# Side-chain changes in a minibinder against dephospho-CoA kinase

The target was the GTP-dependent dephospho-CoA kinase of Sulfolobus acidocaldarius, and the binder was a helical protein of 76 residues. All structures and binding outcomes described here were computed, and none was measured.

Target sequence: MPRSLRAELSKPYGVLFINENKLKQFLINKSNSRLITVGDVVTQTILKFHIKPFLAIVDGKTKRKLVKENFGQFEYIKVKNEPGLIRLSTIREIKDILVHNENDKILMVDGEEDLLVIPVVIYGNFGDIIIYGQPNAGVVVTLNNDFLKRRVLEIFKKFQVTSC

Starting binder: MTLREQLYALADKLLSQPLNITEAANDAFVSEFNRIVYGYKKSGEKMDDEERKAVDKIQDKFFAIMSSGNFRREGQ

Structure prediction before any mutation:
């Protein structure tokens, strides 16, 4: 991954929350929107609030705990995504879930899940709530819209041009 | 400026904006807000009730802008 692309991806393009209670209150007030979480920590936080995401994407570091504590609440789908890449078969799985509105899914990623926010934005709906962690800062919340999709498409296009 | 002063200055600027701000303006406002909020976290400084109300209003405004999805072209 090029150094400039990593810097672009590290920018918070959504609203930062540092207080869990404020985040919980915000999400409760938005219960009619599809909620997508990307990352183990944010997913665990949302589940601690007793909020059921439409789709959670995790790298499996917590999969035994997630399965044990949430048995029967989710369909668990295992996919692969090599670090620094976005695997096409995983993109298709995310697209199918989002386009066909297949709720109650946990996508368990063998590899690295953080770049999968890209297909979530591209194939998601206007108004989807997307939650991900910002290292050393907190939890970032954004709403999907045409502007975000355009921004993310430009970032995704840069994946095809790497200086190796 | 204190974090409180920065927060109120941001609130004054942002809350007066229409929902169709430029993409560049939105990026700048979000970056400034996130920097201020992170400043509270890093310093350990607690927000009082008025600061929390300001944060709530700013966040509501950002989500209204995001929900509209209608950014004005640059140069307007």
């Amino acid at each position: 991954m090029p150094r400039s692309l990593r810097a672009e991806l590290s920018k918070p393009y959504g609203v930062l929350f540092i207080n869990e209670n404020k985040l919980k209150q915000f999400l409760i007030n938005k219960s009619n929107s599809r909620l997508i979480t990307v990352g183990d920590v944010v997913t665990q936080t949302i589940l601690k609030f007793h909020i059921k995401p439409f789709l959670a994407i995790v790298d499996g570091k917590t999969k035994r705990k997630l399965v044990k504590e949430n048995f029967g609440q989710f369909e668990y789908i295992k996919v692969k995504n090599e670090p620094g890449l976005i695997r096409l078969s995983t993109i298709r799985e995310i697209k199918d879930i989002l386009v066909h509105n297949e709720n109650d899914k946990i996508l368990m990623v063998d590899g690295e899940e953080d770049l999968l926010v890209i297909p979530v934005v591209i194939y998601g709906n206007f108004g989807d709530i997307i939650i991900y962690g910002q290292p050393n800062a907190g939890v970032v919340v954004t709403l999907n819209n045409d502007f975000l999709k355009r921004r993310v498409l430009e970032i995704f296009k840069k994946f095809q041009v790497t200086s190796c | 400026m204190t974090l409180r002063e920065q927060l109120y200055a941001l609130a004054d600027k942002l809350l007066s904006q229409p929902l169709n701000i430029t993409e560049a303006a939105n990026d700048a406002f979000v970056s400034e807000f996130n920097r201020i909020v992170y400043g509270y976290k890093k310093s350990g400084e607690k927000m009082d009730d008025e600061e929390r109300k300001a944060v709530d209003k700013i966040q509501d405004k950002f989500f209204a802008i995001m929900s509209s999805g209608n950014f004005r072209r640059e140069g307007q």

The target's site centred on strand residues V15, L16, F17 and V141 to L143, which offered nonpolar side chains and backbone hydrogen bonds. Target helices added the aromatic F26 and F147 and the positively charged K22, R150 and R151. The binder met this surface mainly with helices 2 and 3.

Each variant was made from the template, meaning the best design so far, and compared with it. All changes were in the binder.

## K41->S, F62->L and F63->L

K41, in helix 2, touched target I18 and A137. In helix 3, F62 lay against target V15, and F63 against V15, F17, F26, V141 and L143. In this variant, predicted recognition of the target was better, and it became the template.

The leucines kept the phenylalanines' partners except V141, while S41 only grazed the target. Smaller nonpolar side chains may have fitted more easily, but no single change could be credited.

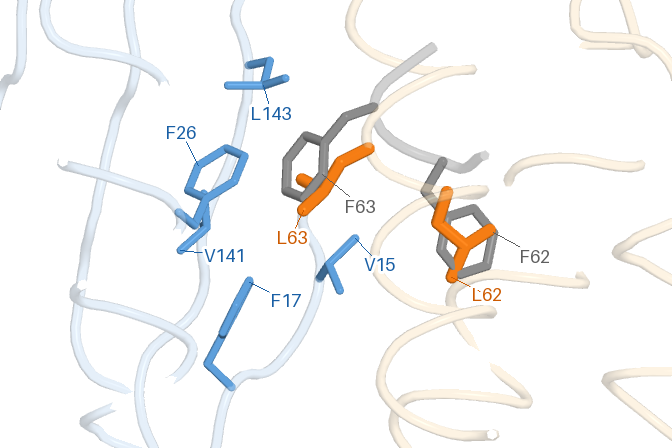
F63->L and F62->L, with old side chains gray, new ones orange, and target V15, F17, F26, V141 and L143 blue. The close-ups each come from a single predicted structure, whose polar contacts are dashed; the text follows the consensus of the predictions, so the two can differ.

## Q59->E, L63->E and M66->F

Along helix 3, Q59 touched target V15 and F17 and hydrogen-bonded to the L16 backbone. L63 covered the nonpolar patch, and M66 met target T142 and L143. The resulting binder was predicted to bind far more loosely than the template.

It could not be placed reliably on the target. Burying a charge at position 63 was one plausible cost.

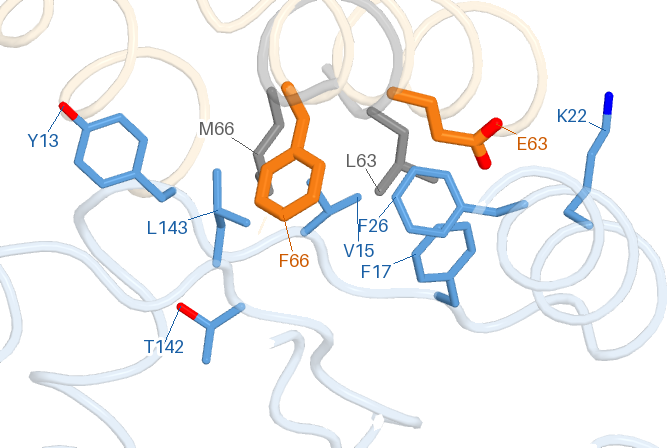
M66->F and L63->E near target V15, F17, F26 and L143, with the template superposed on the variant.

## S41->K and S67->A

S41 brushed target N136 and A137, while S67, in helix 3, brushed target K30, F126 and L143. These changes left a stronger predicted binder, and both were carried forward.

The new residues made the same faint contacts, so the interface did not explain the gain. Alanine's preference for helices may have helped.

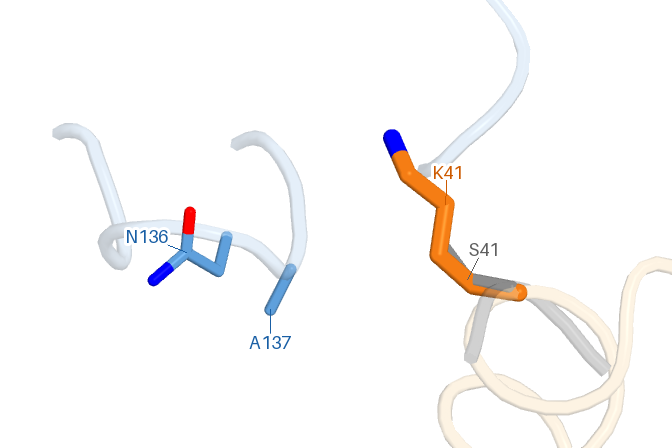
S41->K beside target N136 and A137.

## N34->R, Q59->M, S68->M and F71->Q

N34, in helix 2, hydrogen-bonded to the target backbone at G14 and L16, and Q59 did so at L16. S68 grazed target F126, and loop residue F71 rested on target F147. Together, the changes were predicted to impair binding severely.

No dependable bound arrangement emerged. Losing the amides that paired with the target backbone was a likely contributor.

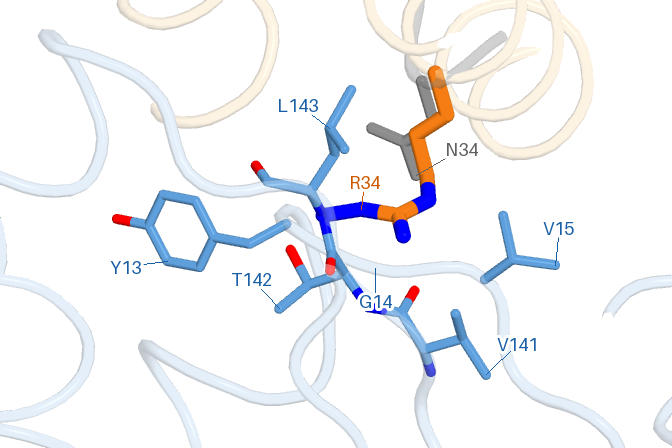
N34->R near target Y13, G14 and V15, with the template superposed on the variant.

## D60->Q, L63->W and G69->D

D60, in helix 3, formed a salt bridge with target K22, L63 occupied the nonpolar patch, and loop residue G69 skimmed target F126 and N145. The variant's modelled bond with the target was far weaker than the template's.

Q60 lost the salt bridge, and W63 left target V15 and F17 for residues including K30 and I129. D69 gained hydrogen bonds but sat near the negative target D146. Bulk and unfavorable charge may have outweighed the added contacts.

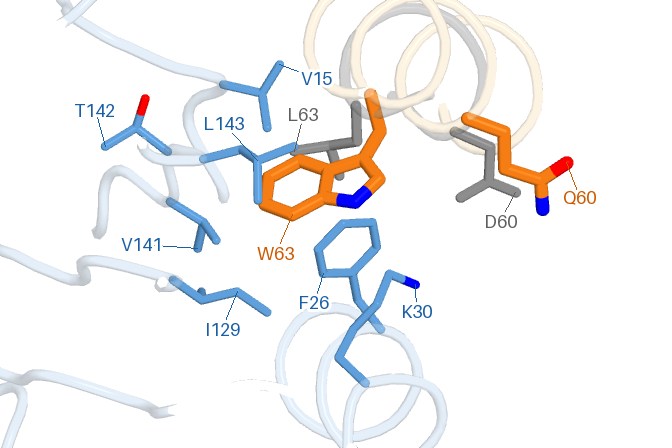
L63->W and D60->Q with target V15, F26, K30, I129 and L143.

## M66->Q

M66 lay against target T142 and L143, and its backbone hydrogen-bonded to target N145. The variant was expected to keep about the affinity of the template, which retained methionine.

Q66 preserved the backbone bond and added hydrogen bonds to target T142 and the L143 backbone. Polar bonding apparently compensated for lost packing.

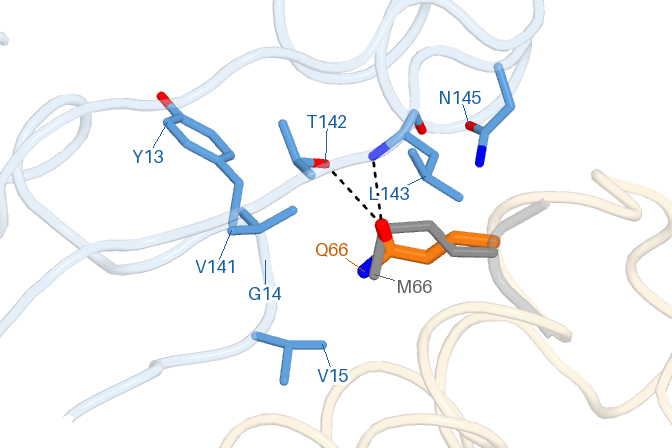
M66->Q with target T142, L143 and N145.

## M47->I, D60->V and G69->L

Loop residues M47 and G69 lightly touched the target, the former at I18 and the latter at F126 and N145. D60 paired with target K22. Predicted recognition was far poorer.

The binder's placement was too uncertain to assign contacts. Removing the acid or the flexible glycine could have mattered, as both had also gone in the variant containing D60->Q.

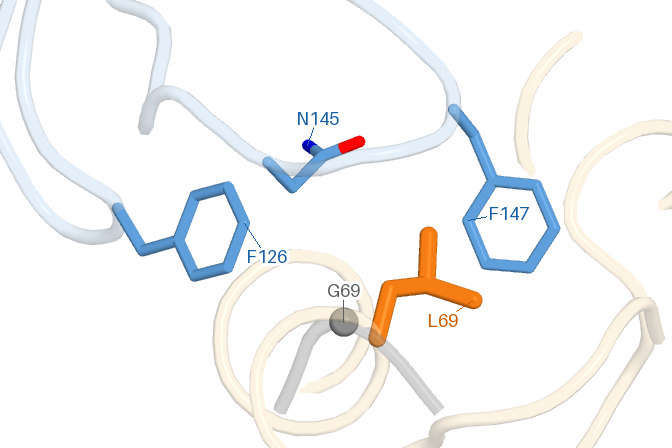
G69->L with target F126, N145 and F147.

## E23->H and N34->Y

E23, in helix 2, touched target F147 and formed a salt bridge with R150, while N34 bonded to the target backbone. This pair gave a far looser predicted binder than the template.

H23 kept only the F147 contact. Y34 lay against target P12, L16, Q134 and A137 without the backbone hydrogen bonds. The extra packing seemed a poor substitute for specific polar interactions.

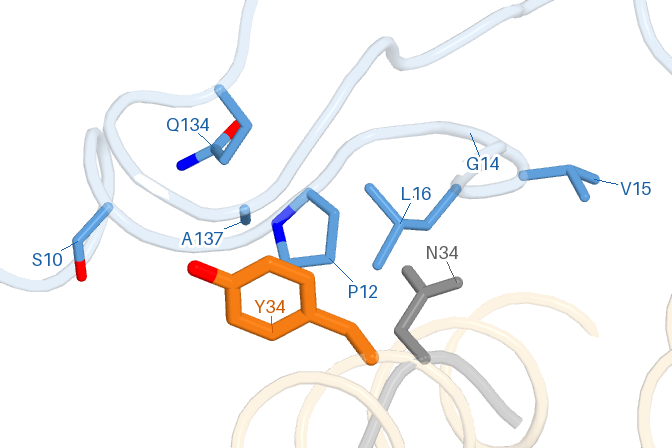
N34->Y with target P12, G14, L16, Q134 and A137.

## Q59->E, M66->Q and S68->D

Q59 bonded to the target L16 backbone, M66 met target T142 and L143, and S68 grazed target F126. The changes left a much weaker binder in the prediction.

E59 gained a salt bridge with target K22 but lost the backbone bond, perhaps because a carboxylate cannot donate a hydrogen bond as an amide does. D68 stayed peripheral. M66->Q alone had been neutral, so suspicion fell on the new acids.

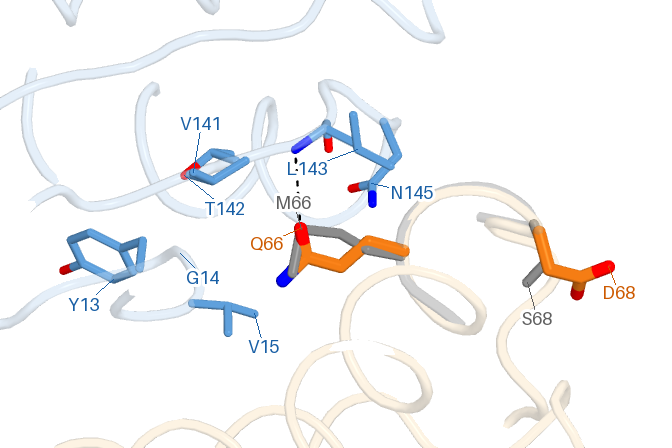
M66->Q and S68->D with target T142, L143 and N145.

## V37->M

V37, in helix 2, sat against target L16 and I18. This change was predicted to improve binding, and it entered the template.

M37 touched the same residues, and binder D56 gained a salt bridge with target K22. The longer, flexible side chain may have fitted this nonpolar surface better, and methionine also suits a helix better than valine does.

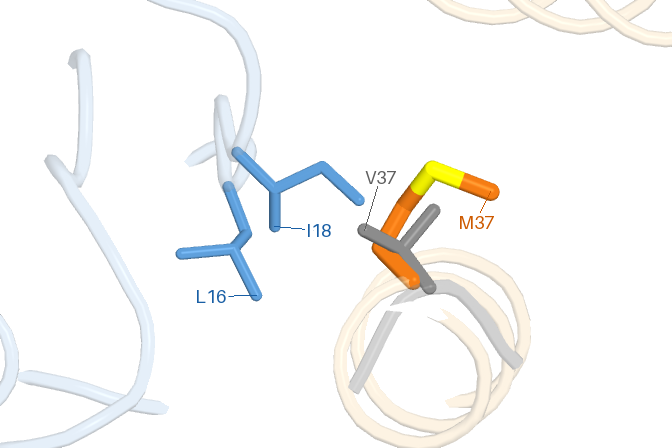
V37->M beside target L16 and I18.

## E23->W, N26->V, S31->Y and L62->W

E23 paired with target R150, and L62 rested on target V15. In helix 2, N26 and S31 skimmed target F147 and P12, respectively. The computed bond with the target was far weaker than the template's.

W23 and V26 met target F147, but the salt bridge was gone, and Y31 found no lasting partner. W62 spread onto target G14, V141 and T142, while binder L63 lost target V15. Crowding and lost charge pairing were both plausible causes.

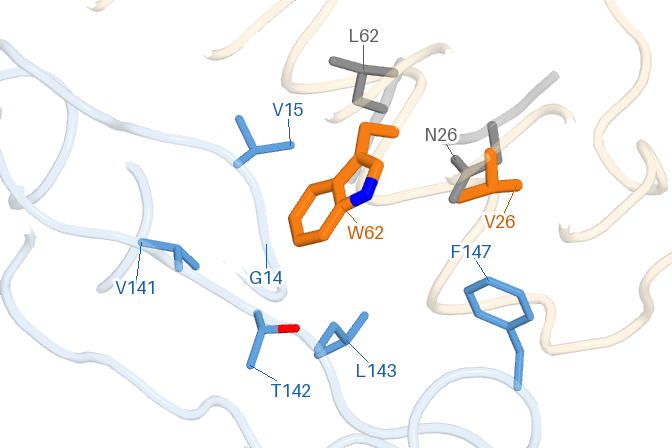
L62->W and N26->V with target G14, V15, V141, T142 and F147.

## F33->H, S68->V, N70->R and R73->P

F33, in helix 2, lay on target V15, and S68 brushed target F126. Loop residues N70 and R73 had no stable contacts. The variant was predicted to gain a little affinity and became the template.

H33 only grazed target V15 and L16, R70 grazed target F147, and V68 and P73 had no steady partners. Binder E23 traded packing against target F147 for R151. These contacts did not clearly explain the small gain.

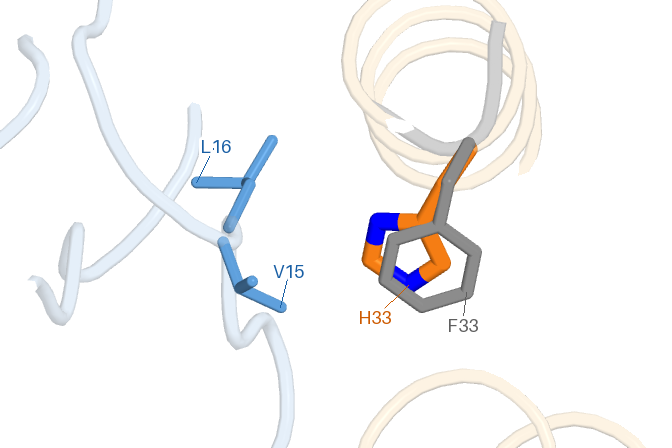
F33->H beside target V15 and L16.

## A24->S, L63->F, M66->E and P73->E

A24 and P73 made no lasting contacts, L63 covered the nonpolar patch, and M66 met target T142 and L143. Modelled recognition of the target was poorer.

F63 added target V141, while E66 bonded to the target L143 backbone but lost T142. S24 and E73 stayed free. A charge beside the nonpolar strand may have been costly, though that change was not isolated.

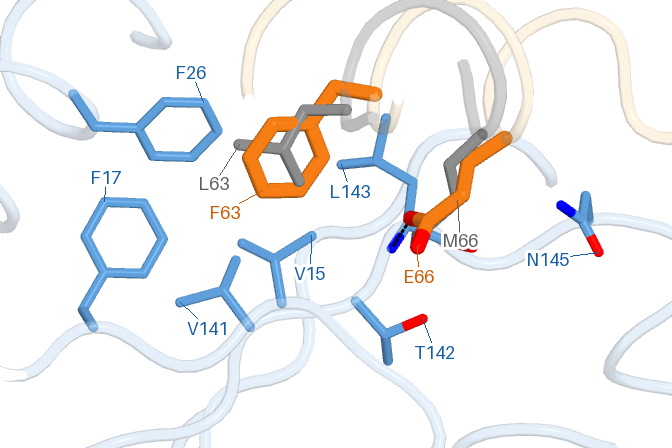
L63->F and M66->E with target F17, F26, V141, T142 and L143.

## K13->E, M47->R, R52->E and K57->A

M47 brushed target I18, whereas binder K13 in helix 1 and R52 and K57 in helix 3 had no steady partners. The resulting binder was predicted to be about as tight as the template and was not kept.

R47 skimmed target I18 and N19, and E13 and A57 remained uninvolved. E52 formed a salt bridge with target K22 as binder D60 lost its own, suggesting an even exchange.

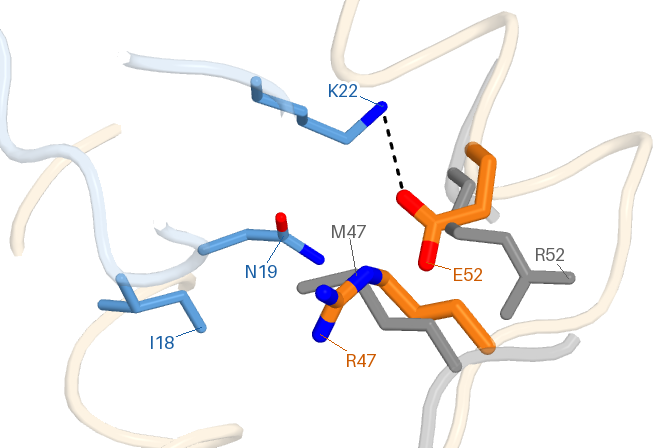
M47->R and R52->E with target I18, N19 and K22.

## Q59->Y and L63->F

Both old residues touched target V15 and F17. Q59 also bonded to the target L16 backbone, and L63 reached target F26 and L143. The changes left a roughly equal predicted binder, so the template stood.

Y59 reproduced glutamine's packing and hydrogen bond, and F63 added target V141, although binder E23 lost its bridge to target R150. Both rings seemed able to do their predecessors' jobs.

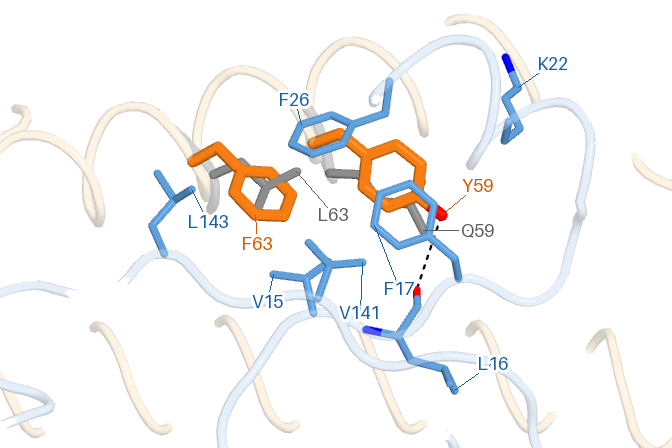
L63->F and Q59->Y with target V15, L16, F17, F26 and V141.

## H33->L and R70->F

H33 lightly touched target V15 and L16, and R70 was at the fringe of target F147. These changes were expected to impair binding greatly.

L33 and F70 remained marginal, and binder E23 no longer lay against target R151. Such small contact differences did not account for so large a drop.

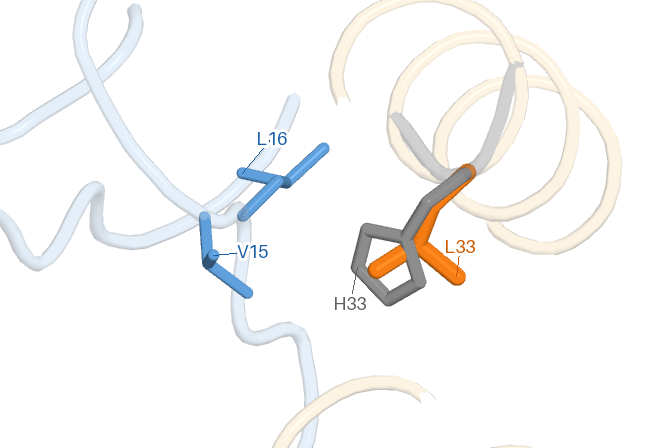
H33->L beside target V15 and L16.

## E23->Q, K41->S and Q59->Y

E23 formed salt bridges with target R150 and R151, K41 rested on target A137, and Q59 engaged target V15 to F17. The variant's predicted bond with the target was far weaker than the template's.

Q23 met target Y13 and F147 but lost both bridges, while S41 and Y59 gained hydrogen bonds to the target backbone. Since those last two residues had been tolerated before, the missing charge at position 23 was the likeliest cause.

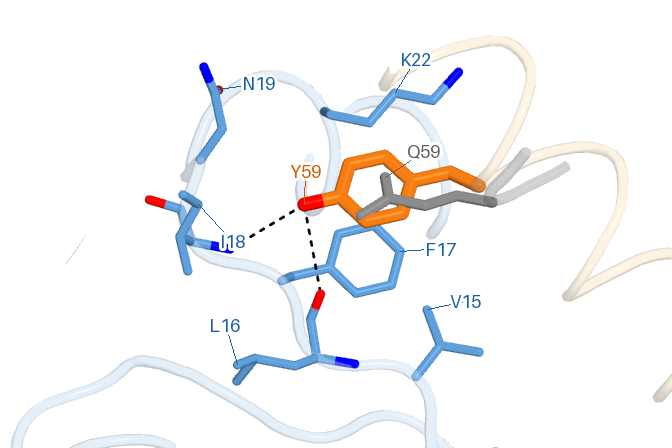
Q59->Y with target V15, L16, F17, I18 and K22.

## Q17->E, H33->F, L63->F and M66->E

Binder loop residue Q17 had no stable contact, and H33 grazed target V15 and L16. L63 and M66 covered the surface around target L143. The variant was expected to lose affinity.

E17 stayed free, F33 settled on target V15, F63 added target V141, and E66 again lost target T142. Binder E23 also lost its salt bridges. The repeated decline cast further doubt on E66, although it never appeared without F63.

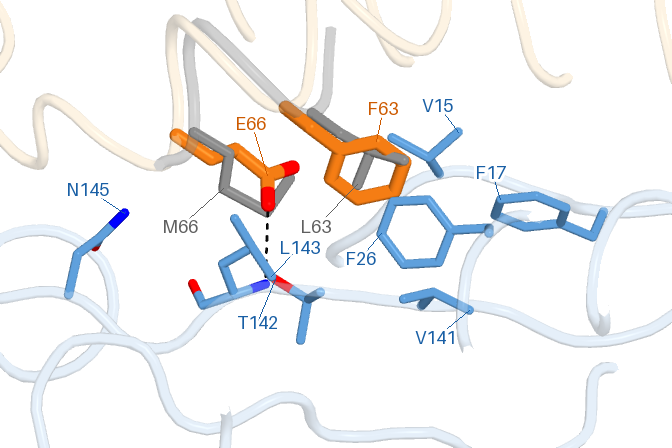
L63->F and M66->E with target V15, V141, T142, L143 and N145.

## Y38->W, Q59->N, M66->L and R70->W

Y38, in helix 2, rested on target A137, and Q59 engaged target V15 to F17. M66 met target T142 and L143, and R70 brushed target F147. Computed recognition was far poorer.

N59 kept only target F17, L66 lost target T142, and both tryptophans made just glancing contact. Binder D60 lost its salt bridge too. Asparagine was perhaps too short to reach the target backbone, though any of these losses could have contributed.

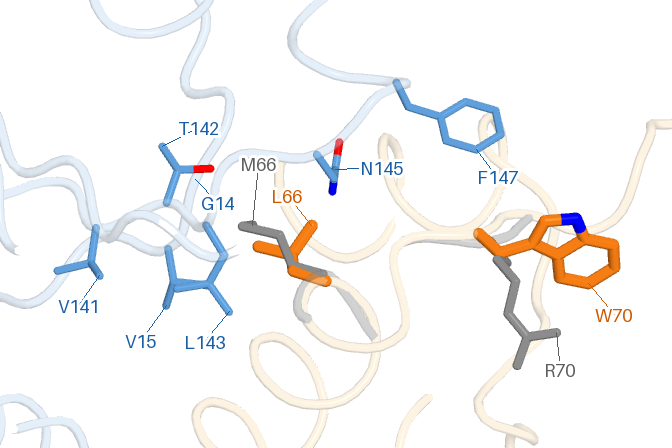
M66->L and R70->W with target T142, L143, N145 and F147.

## The final design and what the target favored

The best design was the variant made by F33->H, S68->V, N70->R and R73->P. It also carried V37->M, F62->L, F63->L and S67->A, with K41 restored, and was predicted to bind far better than the start.

Final binder: MTLREQLYALADKLLSQPLNITEAANDAFVSEHNRIMYGYKKSGEKMDDEERKAVDKIQDKLLAIMAVGRFRPEGQ

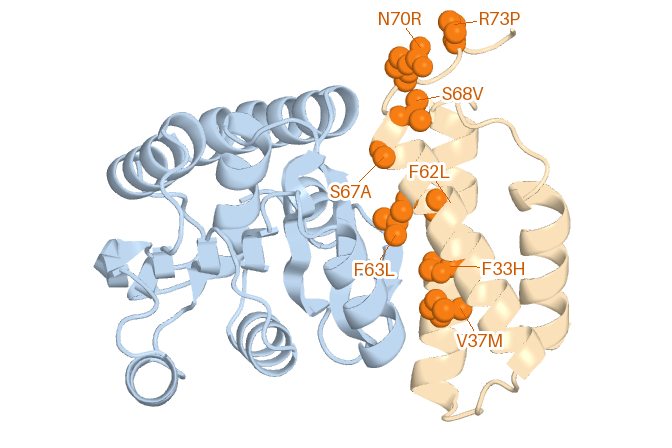
The final complex, with the target pale blue, the binder pale orange, and side chains that differ from the start as orange spheres.

The predictions favored moderately sized nonpolar side chains at the centre: binder M37 on target L16 and I18, binder L62 on target V15, and binder L63 on target V15, F17, F26 and L143. Phenylalanine was tolerated at position 63, and methionine or glutamine served at 66. At the edges, binder Y38 and K41 covered target A137, and binder F71 covered target F147.

They also favored side chains able to hydrogen-bond to the target backbone, namely asparagine at binder position 34 and glutamine, or possibly tyrosine, at 59. Acids suited the positive flanks, with binder E23 and D27 facing the target's R150 and R151 pair, and binder D56 and D60 facing target K22.

The predictions argued against removing the acids at binder positions 23 and 60, replacing N34, putting tryptophan at 62 or 63, or putting glutamate at 59, 63 or 66. Making H33 and R70 nonpolar together also fared badly. All these cautions came from combined changes, so they were less certain for any one position than the isolated predicted benefit of methionine at 37.